Designing a nanobody against a DUF1922 domain-containing protein

The target is a DUF1922 domain-containing protein from a Thermoprotei archaeon, possibly a single domain of it: MSRYVVFRCRHCGQVQATMASYSKRRCPYCGQVNEVSKVQVLAYASSAREASEAVSAIKLREAKGSSLS

Our starting nanobody, numbered sequentially along the chain rather than by an antibody scheme, is: QVQLQESGGGLVQAGGSLKLSCTASGLVSSLSTMGWFRQIARKKREFVASIFIIVGSTNYLDSVKGRFIISRDDAKNTLYLQMNSLKPEDTAVYYCAAMSSFGDFREARNYDYWGQGTQVTVSS

Every structure and every outcome we discuss is a computational prediction, not a measurement.

We begin with S57->I, in the binder's CDR2, and this mutant is predicted to bind better than the start. The serine makes a hydrogen bond to the backbone of target Y44. Isoleucine gives that up and instead rests against the target's A43, on a strand, and E50, on a helix. Meanwhile binder N59 takes over the bond to Y44, and binder F52 and V55 shift their contacts. The likely benefit is added nonpolar contact with the backbone still satisfied. This becomes the running best.

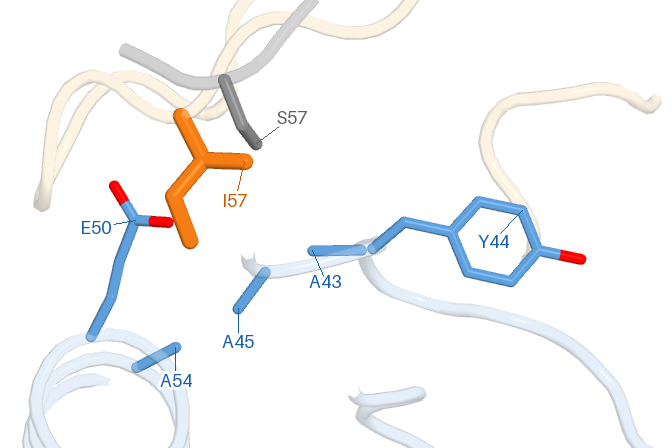
S57->I near target A43, Y44 and E50, with the old side chain in gray, the new one in orange and target residues in blue. In every panel, a dashed line is a polar contact in that particular model; the discussion ignores those that don't recur across predictions.

Next is S29->Q/I57->Y/N59->I, which ranks far lower than the running best. The mutant cannot be placed on the target with confidence, so we have only the old contacts to reason from. Tyrosine may be too large for the spot beside target A43, and isoleucine at 59 has no side-chain amide to bond with target Y44. The CDR1 substitution could also contribute.

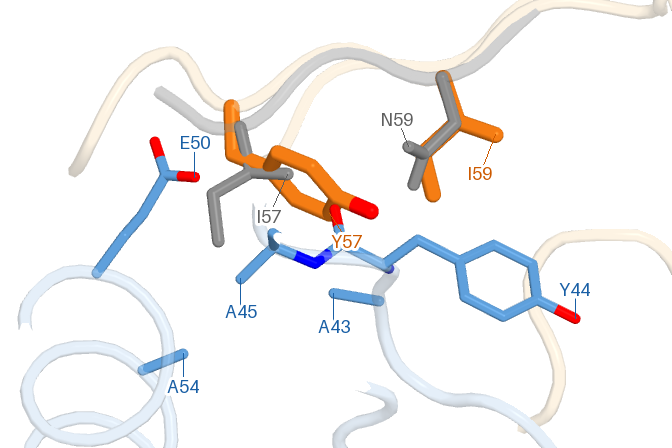
I57->Y/N59->I laid onto the earlier design's pose, near target A43, Y44 and E50.

In CDR3, G103->K/E107->R is superior by the score, and we carry both substitutions forward. The lysine only grazes target Q40, V41 and L42, much as the glycine grazed the latter two, and neither residue at 107 keeps hold of the target. The contacts therefore do not explain the gain. The loop becomes more positive and loses a flexible glycine, and either might matter.

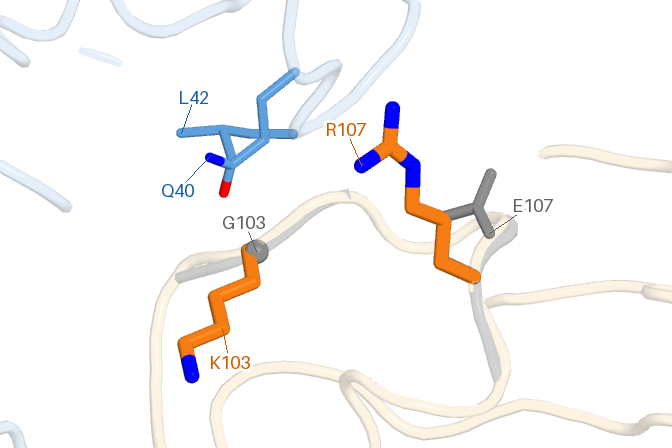
G103->K/E107->R, shown with target Q40 and L42.

With S32->T/I53->L/F102->I, the design is again predicted to bind better. Binder residue 32 still just brushes target R61, and 53 has no lasting contact. At 102, isoleucine keeps the backbone hydrogen bond to target R8 and the packing against helix residues I58, R61 and E62, and adds L42 on the strand. Elsewhere, binder F52 leaves target A54, and binder F105 loses its backbone-to-backbone bond with target V41. A compact branched side chain may fit well between strand and helix, though we cannot divide the credit. All three substitutions join the running best.

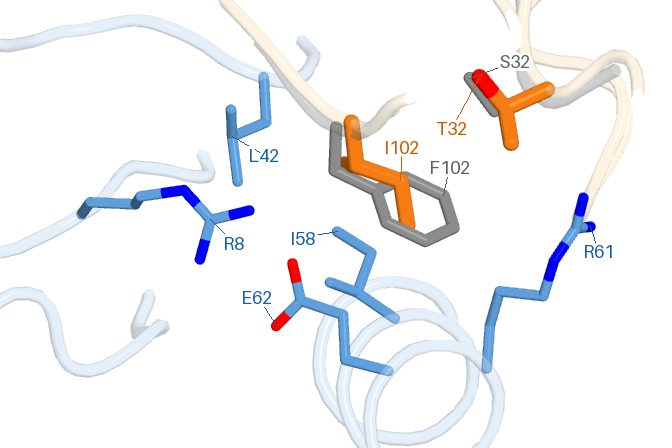
F102->I/S32->T, with target R8, L42, I58, R61 and E62.

Now take F52->T, alone in CDR2. It is inferior by the score. The phenylalanine lies against target I58, whereas the small threonine only skims L42 and A43. Binder I54 trades target R61 for I58, and the backbone bond between binder F105 and target V41 returns, but these apparently do not replace the ring. We keep F52.

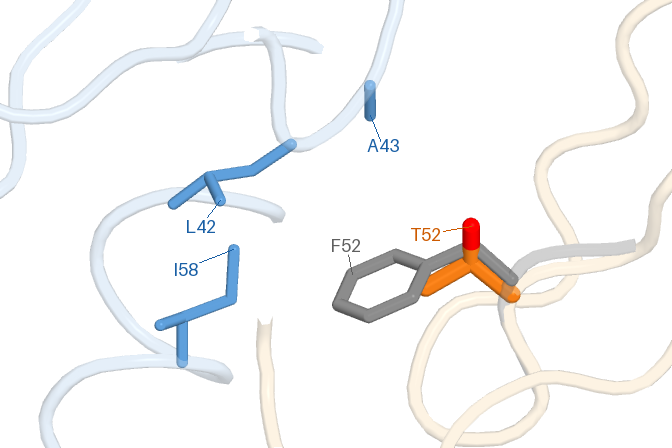
F52->T beside target L42, A43 and I58.

The mutant S30->A/I57->L/R106->H also ranks lower. Alanine at 30 preserves the hydrogen bond to target R61, which is made through the binder's backbone. Leucine at 57 turns the packing on target A43 and E50 into faint contacts, suggesting that shape matters as well as hydrophobicity. Histidine at 106 lies against target V41 and Y44 but lacks the hydrogen bond that arginine makes to Y44 in the running best. Either loss could be responsible.

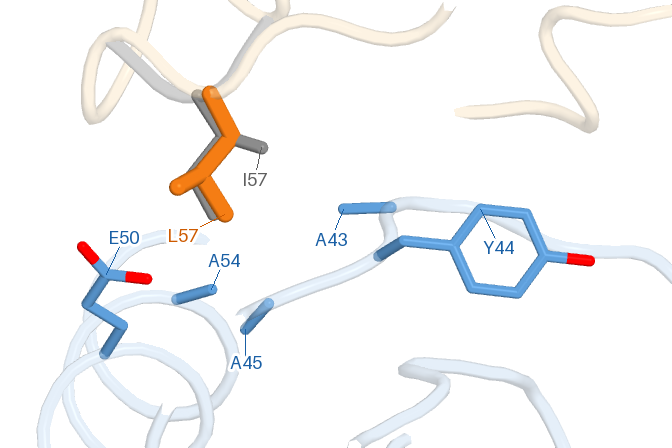
I57->L among target A43, Y44, A45, E50 and A54.

For D104->S/F105->W, predicted binding is much worse, and no reliable pose emerges. In the running best, binder D104 sits against target Q40 and V41 and bonds to the V41 backbone, while binder F105 covers the stretch from V41 to Y44. Serine may be too short to make that bond, and tryptophan too broad to lie in the same place.

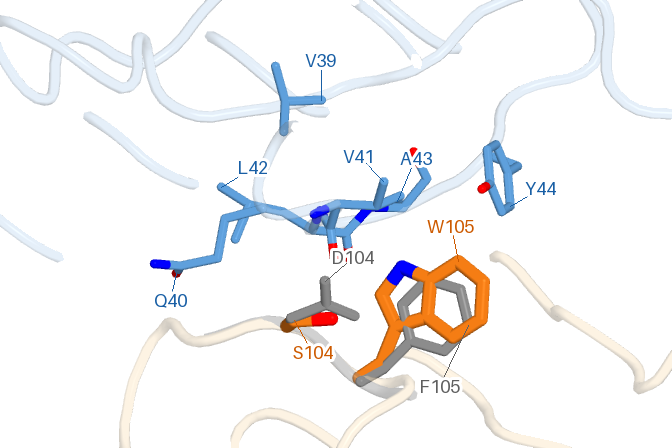
D104->S/F105->W overlaid on the earlier design's pose, along target V39 to Y44.

We turn to T32->Q/S100->W, which is far inferior by the score and likewise has no trustworthy placement. Both original binder residues are small and make only glancing contact with target R61. Light contact need not mean spare room: larger side chains could crowd that arginine or disturb the binder's own loops.

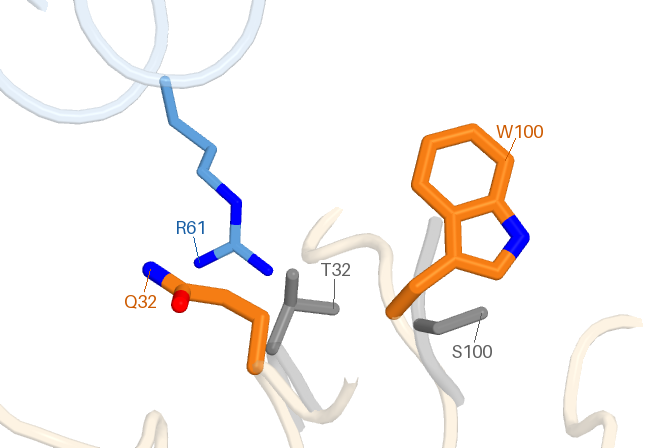
T32->Q/S100->W placed on the earlier design's pose, near target R61.

T32->I/R106->K ranks far below the running best. Isoleucine at 32 now presses against target R61. Lysine at 106 still bonds to target Y44 but lets go of V41, and binder N59 loses its bond to the Y44 backbone. A weaker grip on this strand may be the cost, or the new pressure on R61 may be unfavorable. Keeping the positive charge at 106 does not by itself preserve the contacts.

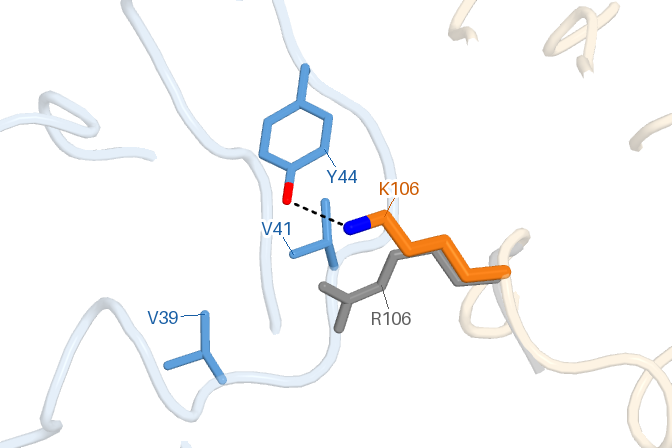
R106->K with target V39, V41 and Y44.

The single substitution S100->G leaves the ranking essentially unchanged. Glycine, like serine, is only marginally in touch with target R61, and the backbone bond from binder F105 to target V41 reappears without evident benefit. The serine hydroxyl seems dispensable, and the running best stays as it is.

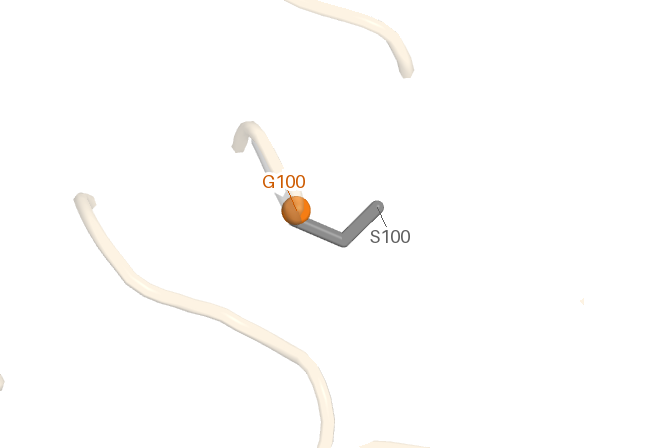
S100->G, with no target residue close enough to be drawn.

K103->G, which restores the starting residue, is predicted to bind worse. The faint contact with target Q40 disappears, those with V41 and L42 remain, and binder F105 again bonds to the V41 backbone. This isolates part of our earlier CDR3 pair: lysine is preferred to glycine here. Its contacts are too light to say why, though charge or loop stiffness are plausible reasons.

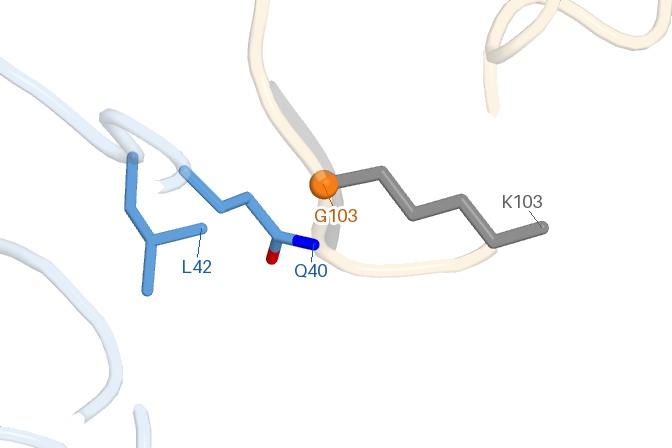
K103->G next to target Q40 and L42.

Our next mutant, S29->F/L31->I/R106->P, falls far lower in the ranking and has no dependable pose. The original CDR1 residues are at the fringe of target R61. Proline at 106 cannot reproduce arginine's hydrogen bond to target Y44 and restricts the CDR3 backbone. That is a plausible cause, but we cannot separate it from the CDR1 substitutions.

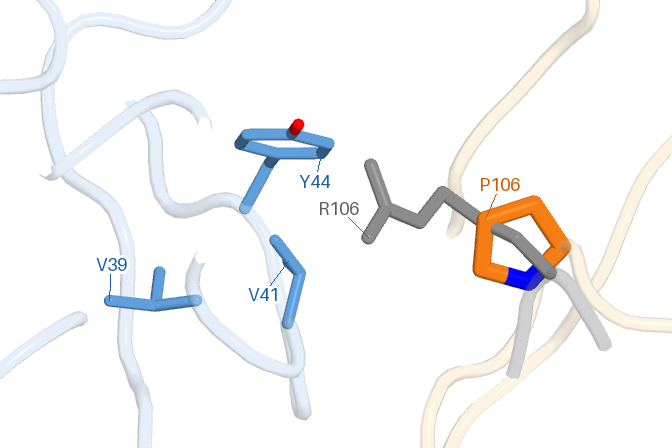
R106->P, shown with target V39, V41 and Y44.

With L31->F/N59->G/R106->M, the design is greatly inferior by the score. Phenylalanine at 31 stays peripheral to target R61. Glycine at 59 gives up both the packing on target Y44 and the bond to its backbone. Methionine at 106 lies against target V41 and Y44 but forms no hydrogen bond. Y44 thus loses its polar partners, which suggests that nonpolar contact alone serves it poorly.

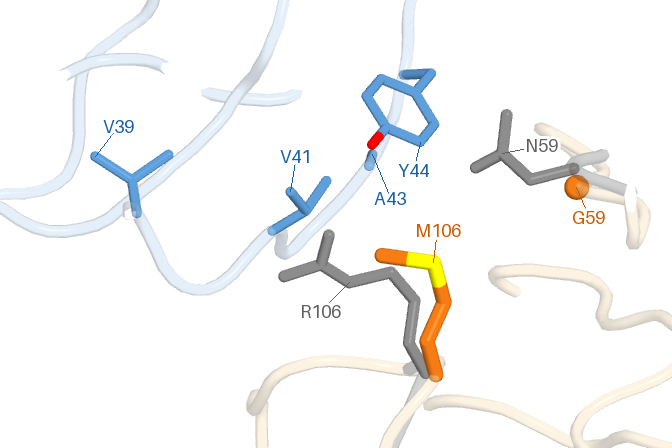
R106->M/N59->G around target V39, V41, A43 and Y44.

V55->A/K103->P is predicted to bind far worse, and its position on the target is uncertain. Binder V55 normally rests on A54 of the target helix, and alanine may not reach it. Proline removes the lysine we saw was useful and could bend CDR3 just ahead of binder D104 and F105.

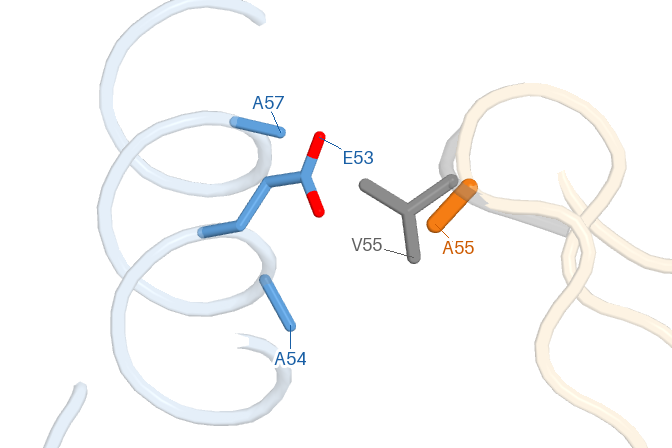
V55->A superimposed on the earlier design's pose, by target E53, A54 and A57.

Then comes S29->Y/V55->Y/N59->I, ranking much lower, again without a credible pose. Tyrosine at 55 may crowd the target helix where valine fits against A54. Isoleucine at 59 removes the amide that partners target Y44, and a large ring enters CDR1. Any of these might account for the result.

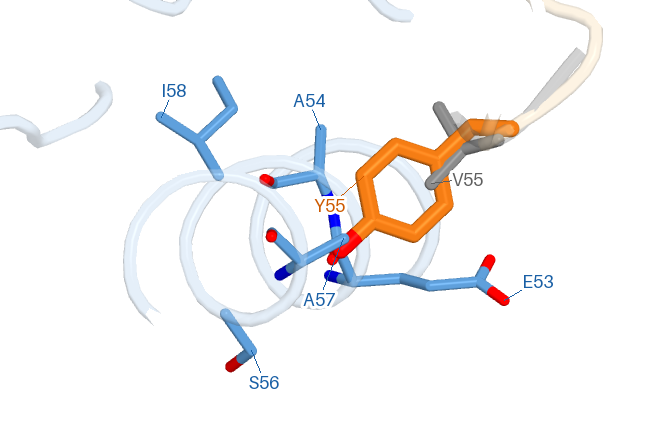
V55->Y on the earlier design's pose, against target E53, A54, A57 and I58.

I57->N/N59->L/K103->Q is far inferior by the score, with no convincing bound arrangement. The CDR2 pattern is inverted: a polar residue goes where isoleucine packs against target A43 and E50, and a nonpolar one where asparagine bonds to target Y44. Both look like mismatches, and the charge at binder position 103 is lost as well.

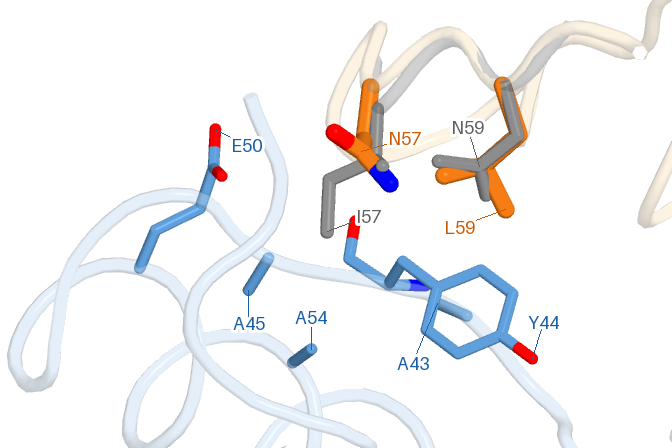
I57->N/N59->L laid onto the earlier design's pose, near target A43, Y44 and E50.

For T32->I/I102->L, the prediction is much worse binding. Leucine at 102 retains target I58 and E62 but loses L42, R61 and the backbone bond to R8. Isoleucine at 32 again leans on target R61, and binder S30 loses its bond to that arginine. Binder F52 gains target A43 and binder F105 regains its bond to V41, evidently without compensating. Both mutants with I32 fare badly, but each has another substitution, so the cause remains open.

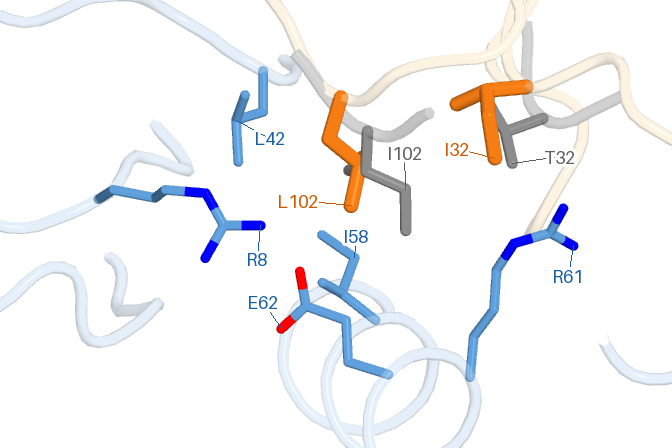
I102->L/T32->I with target R8, L42, I58, R61 and E62.

The best design overall carries S32->T/I53->L/S57->I/F102->I/G103->K/E107->R. It ranks far higher than the start, and its predicted interface is moderately confident. Its sequence is: QVQLQESGGGLVQAGGSLKLSCTASGLVSSLTTMGWFRQIARKKREFVASIFLIVGITNYLDSVKGRFIISRDDAKNTLYLQMNSLKPEDTAVYYCAAMSSIKDFRRARNYDYWGQGTQVTVSS

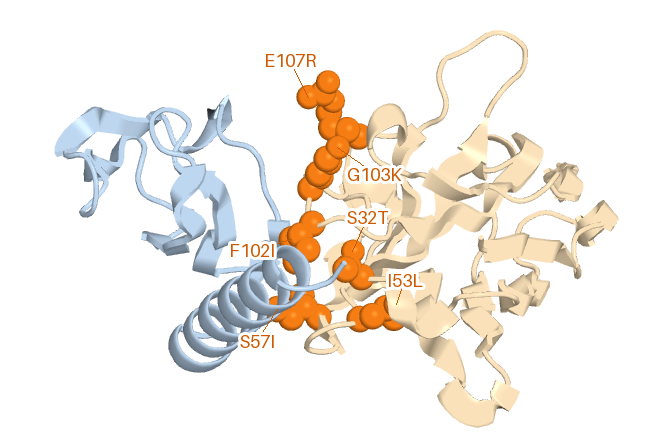
The final complex, with the target in pale blue, the binder in pale orange and side chains that differ from the start as orange spheres.

So what does this target want? Along its helix and the neighboring strand, the predictions favor nonpolar side chains of the right shape: an aromatic ring at binder position 52 against target I58, binder I54 and V55 over target A57 and A54, and isoleucine at 57 against target A43 and E50. The best design also has isoleucine at 102, bridging target L42 and I58, with the backbone at 102 and 30 bonding to target R8 and R61.

Along the target's stretch from Q40 to Y44, the predictions favor a mix of packing and hydrogen bonds: binder F105 for cover, D104 for the backbone of target V41, and N59 and R106 for target Y44. They also prefer lysine to glycine at binder position 103.

They argue against shrinking binder F52 to threonine. More tentatively, since these substitutions come in groups, they disfavor removing the polar partners of target Y44, enlarging binder residues near target R61, putting tyrosine at 55 or 57, and introducing proline into CDR3. Finally, the backbone bond between binder F105 and target V41 returns in several mutants without lifting any above the running best, so the predictions give no reason to pursue it at the expense of other contacts.